A helical protein surface poses a problem of mixed chemistry for an antibody. At this site on a CARD domain-containing protein from Azospirillum, acidic, basic and amide side chains lie among aliphatic ones, and any polar group that loses its water on binding needs some compensation. The structures and binding effects described here are plausible, but all are computed and none is measured.

The target sequence is: MTAQVEAAGIAALSICESLMITLVEKGVLTAQEARETLEDAAAAHPDSGVAGQIIEQLMVQVNAVSRNGDNRPDSG

The starting antibody Fv is: VH: QVQLVQSGAEVRKPGASVKVSCKASGDSVNVAYVSWVRQAPGQGLEWMGGILPVLGEVNYAQAFQGRVTITANESTSTAYMELSSLRSEDTAIYYCARSEASKFGFAYWGAGTLVTVSS VL: DIQMTQSPSTLSASIGDRVTITCRASEGIDNYLAWYQQKPGKAPKLLIYKASSLQSGAPSRFSGSGSGTDFTLTISSLQPDDFATYYCQQAFVYPLTFGGGTKLEIK

Binder residues are marked HC (heavy chain) or LC (light chain) and numbered sequentially along each chain, not by an antibody scheme. Unmarked residues belong to the target. Each variant is compared with the working design, the best so far, which is initially the starting Fv.

For the HC L52Y variant, the predicted strength of binding persists. Leucine at this CDR-H2 position rests against Q57, and tyrosine does the same, while LC Y94 gains a hydrogen bond to Q57. The larger ring finds no new partner, which may be why it offers no advantage. Leucine stays.

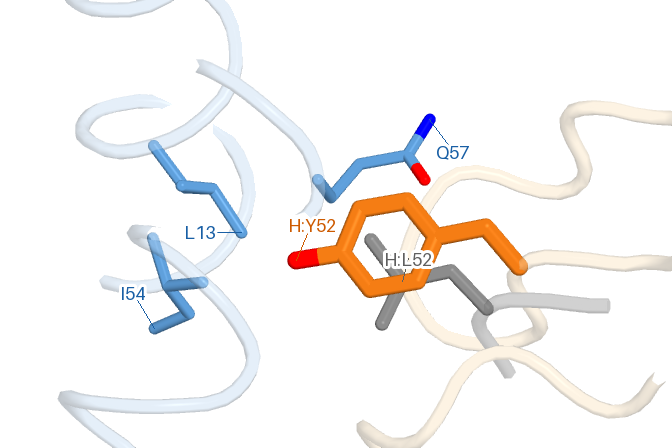
HC L52Y beside L13, I54 and Q57, with the old side chain in gray, the new one in orange and target residues in blue. Dashes in these pictures mark polar contacts in a single prediction; only those that persist from model to model count as bonds in the text.

Under HC S99Y, computed affinity holds steady. This CDR-H3 serine hydrogen-bonds to E56 and makes a backbone hydrogen bond with Q53. Tyrosine gives up both and lies against E56, while HC Y33 picks up a backbone bond with Q53. Losses and gains seem to cancel, and the edit is dropped.

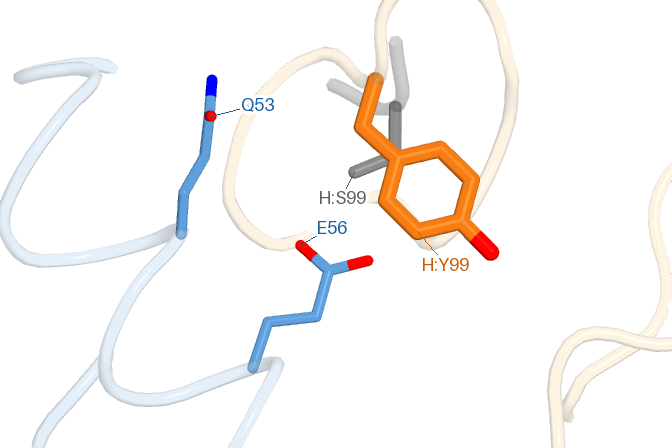
HC S99Y with Q53 and E56.

LC F92W is likely to be neutral for binding in the model. Both aromatic residues, in CDR-L3, pack against N63 and keep a backbone hydrogen bond with it. The indole also reaches R35, but HC F104 loses touch with V60. The extra bulk appears tolerated without being useful, so phenylalanine remains.

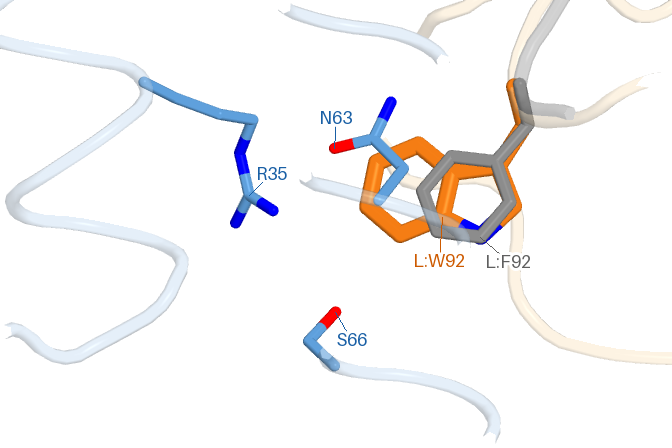
LC F92W with R35, N63 and S66.

The pairing of HC V31N and HC S102M improves predicted binding. HC position 31, in CDR-H1, contacts V50 with either residue. The larger change is in CDR-H3, where serine only grazes the target but methionine lies against E39, A42, G52, I55, E56 and M59, with a backbone hydrogen bond to E56. HC L52 and HC L55 also gain contact with I54. A flexible, nonpolar chain suits a hollow formed by small residues, hydrophobic ones and glutamate stems. Methionine is thus the likelier cause, although neither edit is tested alone. Both enter the working design.

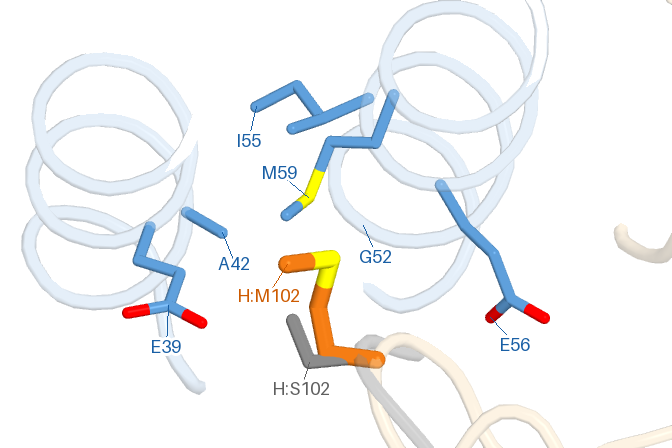
HC S102M among E39, A42, G52, I55, E56 and M59.

When HC F104Y and LC F92L are modelled together, the complex is strongly destabilized. In the working design, HC F104 of CDR-H3 covers E56 and M59, and LC F92 meets N63. The variant has no reliably predicted binding arrangement, so its contacts cannot explain the loss. An added hydroxyl or a missing ring could each be responsible, and neither edit is kept.

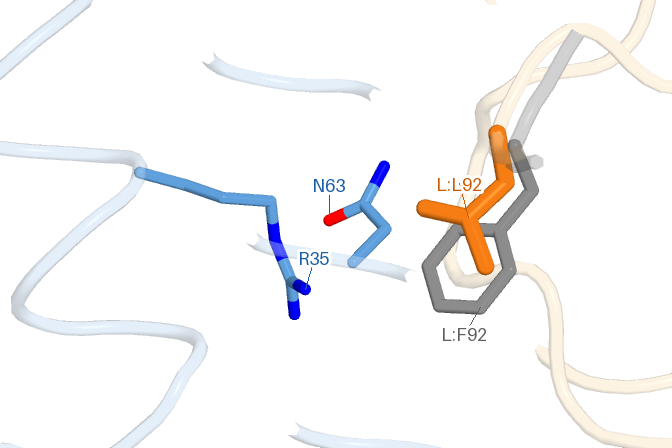
LC F92L near R35 and N63, with the variant laid onto the earlier design's pose.

The HC A32L edit leaves predicted affinity essentially intact. Alanine in CDR-H1 touches Q53, and leucine extends to V50 as well, but the neighbouring HC N31 loses its own contact with V50. One residue apparently just takes over from another, and alanine is retained.

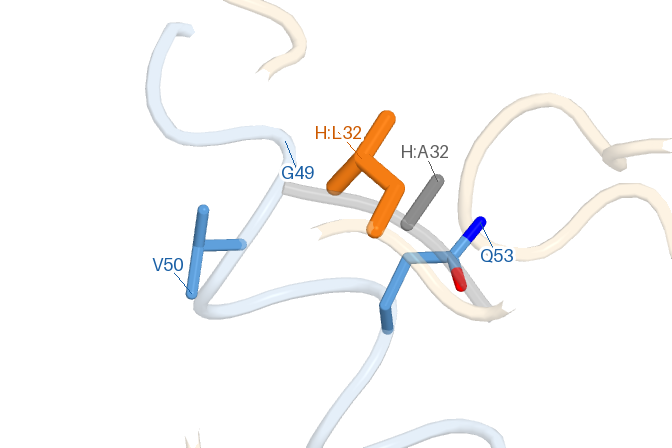
HC A32L with G49, V50 and Q53.

For the LC L96F variant, the computed strength of binding grows. Leucine at this CDR-L3 position makes no consistent contact with the target, whereas phenylalanine reaches V60. Covering a valine with a nonpolar ring plausibly outweighs the accompanying loss of the hydrogen bond between HC S99 and E56. The edit is carried forward.

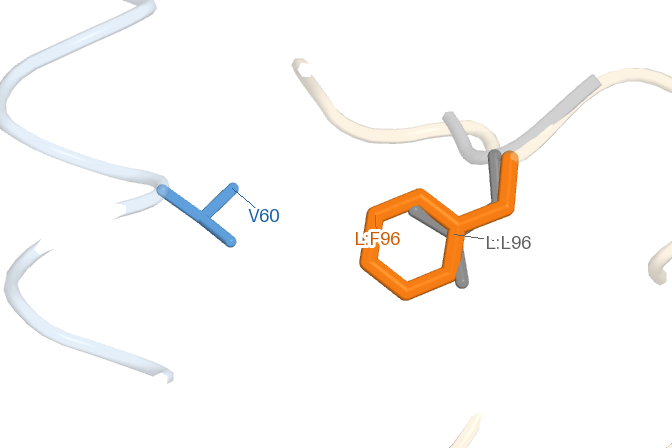
LC L96F with V60.

Under HC N31V and HC M102S, which restore the starting residues, predicted affinity goes down sharply. Valine still contacts V50, but serine merely brushes A42 and E56, abandoning the hollow that methionine fills. Contacts with Q53 and M59 elsewhere also disappear, and the returning bond from HC S99 to E56 does not compensate. This again points to methionine, though the two positions still change together. The working design stands.

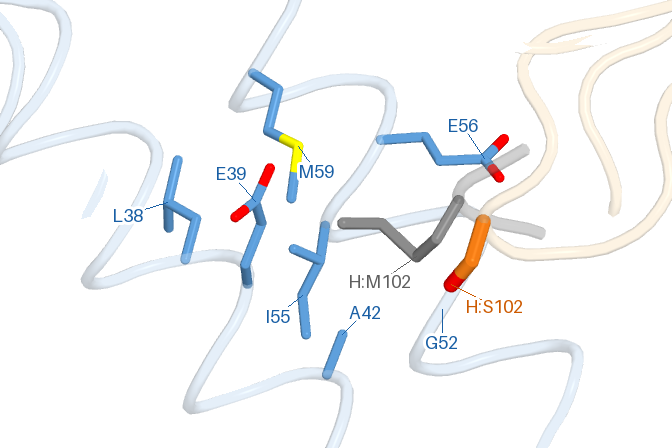
HC M102S among L38, E39, A42, G52, I55, E56 and M59.

The combination of HC L52V and HC F104R is predicted to be detrimental to binding. Leucine by now touches Q53, I54 and Q57, which the shorter valine can hardly reach. Arginine trades the phenyl ring's packing on E56 and M59 for a salt bridge with E39, and HC M102 loses I55. The ion pair seems a poor return for the packing lost at both positions, and the variant is set aside.

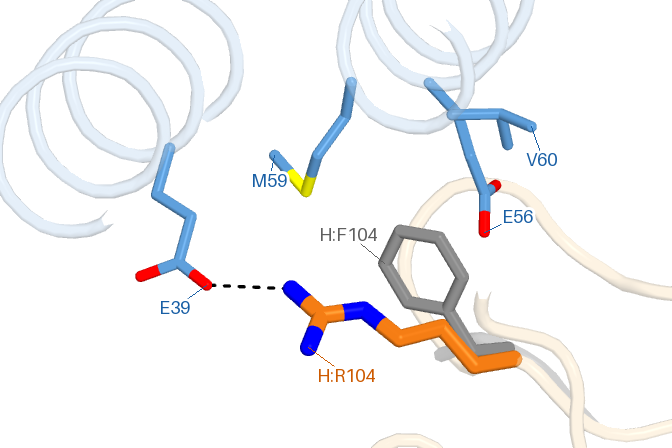
HC F104R with E39, E56, M59 and V60.

HC E100L severely impairs modelled binding. This CDR-H3 glutamate has only glancing contact with Q53 and E56, and leucine instead meets S48. Its neighbours change partners: HC A101 leaves G52 and Q53, and HC M102 exchanges E39 for Q57 and V60. Glutamate may therefore help to position the loop despite touching so little, and it is kept.

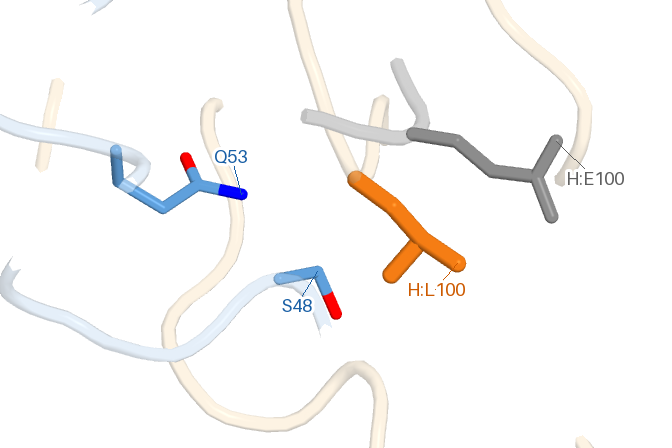
HC E100L with S48 and Q53.

When HC A101T and HC F104H are modelled, the complex is greatly destabilized. Threonine keeps alanine's contacts with G52 and Q53, but the smaller, more polar histidine loses M59 and scarcely meets E56. HC M102 also lets go of E39 and I55. Either the weaker ring contact or a branched residue crowding the helix at G52 might unsettle CDR-H3. Both edits are discarded.

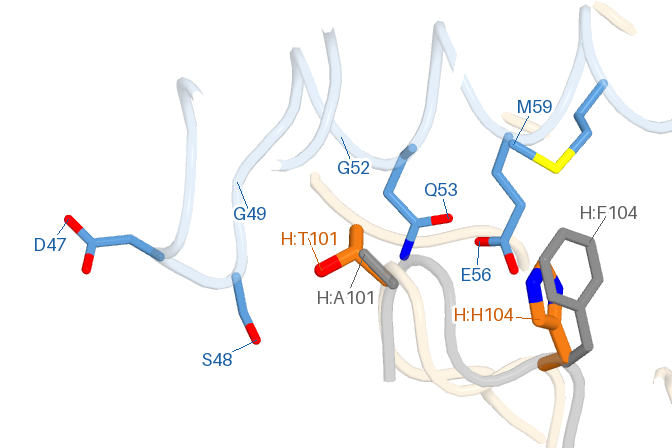
HC A101T and HC F104H with G49, G52, Q53, E56 and M59.

The HC E100D edit spares predicted affinity. Aspartate, like glutamate, only skims Q53 and E56, and no other contact changes. Set beside the leucine result, this suggests that charge or polarity matters more here than length. The working design keeps glutamate.

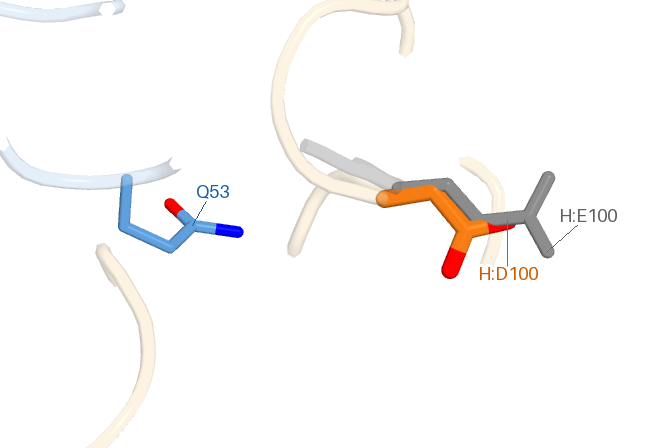
HC E100D with Q53.

For the variant with HC N59D and HC F104W, the expected strength of binding shrinks. Aspartate in CDR-H2 turns a marginal contact with Q57 into a hydrogen bond, and tryptophan adds V60 to the E56 and M59 already covered by phenylalanine. These apparent gains do not explain the outcome. The bulkier ring, or more negative charge near an acidic surface, may carry a cost. Neither edit is adopted.

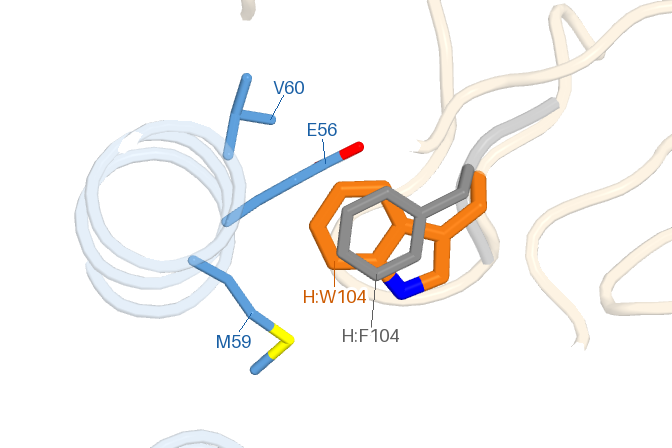
HC F104W with E56, M59 and V60.

Under LC Y32F, predicted affinity goes up. This CDR-L1 tyrosine lies against R35 and M59, and phenylalanine keeps both while adding N63. The hydroxyl makes no evident hydrogen bond to the target, so removing it may let the ring settle closer without stripping water from an unpaired polar group. The edit joins the working design.

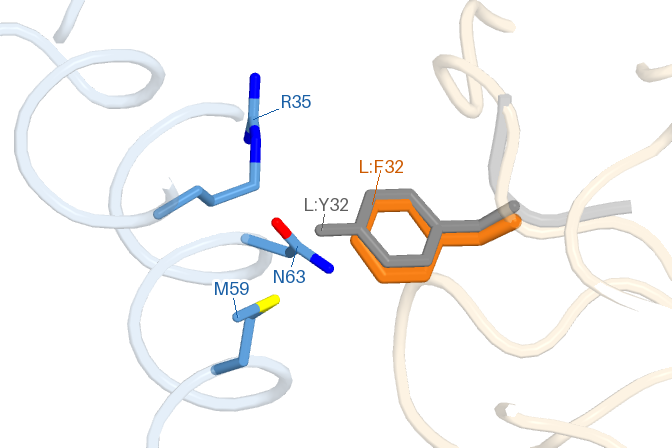
LC Y32F with R35, M59 and N63.

HC E57I is computed to be about neutral for binding. The CDR-H2 glutamate hydrogen-bonds to Q57 but sits near the like charge of E17. Isoleucine removes both interactions and makes little contact of its own, while HC L52 loses Q53. Relief of repulsion probably offsets these losses, and glutamate stays.

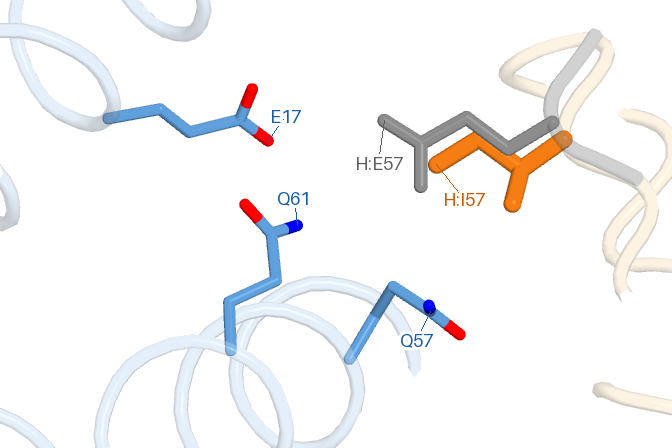
HC E57I with E17, Q57 and Q61.

The pairing of HC N59D and LC F92R impairs predicted binding. Aspartate this time finds no stable partner. Arginine keeps its hold on N63 and adds a hydrogen bond to that residue's backbone, but it loses the ring's contact with R67 and brings positive charge close to R35. Contacts of the HC with Q53 and I54 also lapse, despite gains at E56, V60 and Q61. Repulsion is a reasonable explanation, but HC N59D appears in two weaker variants and may share the blame. The pair is not kept.

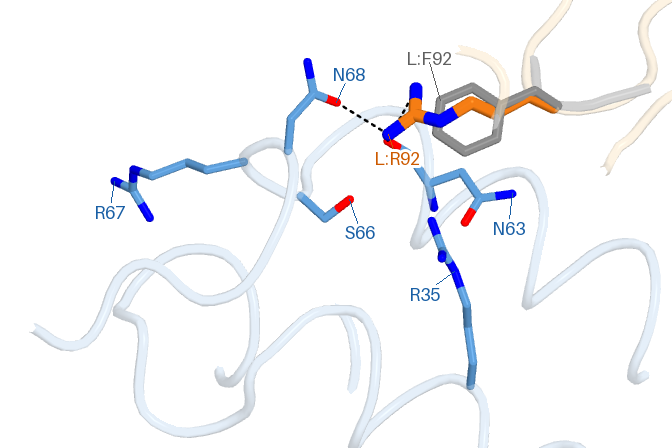
LC F92R with R35, N63, S66, R67 and N68.

The best design overall carries HC V31N, HC S102M, LC Y32F and LC L96F. It is predicted to bind far better than the starting Fv, with moderate confidence in the modelled interface.

Its sequence is: VH: QVQLVQSGAEVRKPGASVKVSCKASGDSVNNAYVSWVRQAPGQGLEWMGGILPVLGEVNYAQAFQGRVTITANESTSTAYMELSSLRSEDTAIYYCARSEAMKFGFAYWGAGTLVTVSS VL: DIQMTQSPSTLSASIGDRVTITCRASEGIDNFLAWYQQKPGKAPKLLIYKASSLQSGAPSRFSGSGSGTDFTLTISSLQPDDFATYYCQQAFVYPFTFGGGTKLEIK

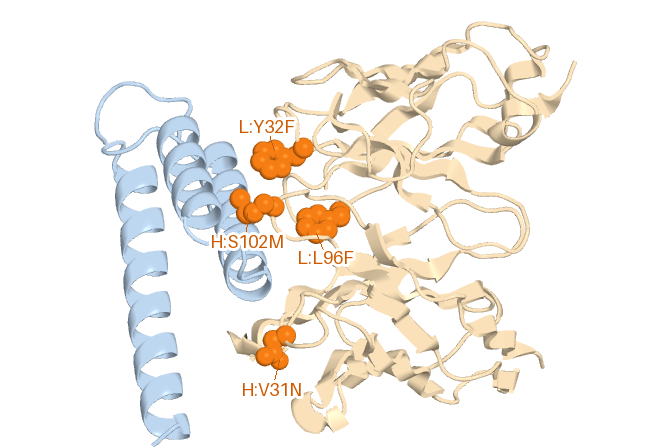
The final complex, with the target in pale blue, the binder in pale orange and side chains that differ from the start as orange spheres.

The predictions favor a binder that covers the nonpolar parts of these helices closely. At the centre, they favor a long, flexible hydrophobic residue, HC M102, in the hollow by A42 and I55, flanked by small HC A101 against G52 and by HC F104 over E56 and M59. Plain phenyl rings suit LC position 32, against R35, M59 and N63, and LC position 96, against V60. LC position 92 accepts either phenylalanine or tryptophan beside N63, while HC L52 and HC L55 cover I54. Around this core, LC D30 and LC E27 form salt bridges with R35 and R67, and HC Y33, HC S99 and LC Y94 make hydrogen bonds with Q53 or Q57, although only HC S99 among these is varied.

The predictions also favor an acidic residue at HC position 100 and argue against leucine there. They discourage shortening HC M102, replacing HC F104, adding an acid at HC position 59 and placing positive charge near R35, with the caveat that each of these is seen only alongside a second edit. Extra bulk at HC positions 32, 52 and 99, where the target is already in reach, brings no predicted gain.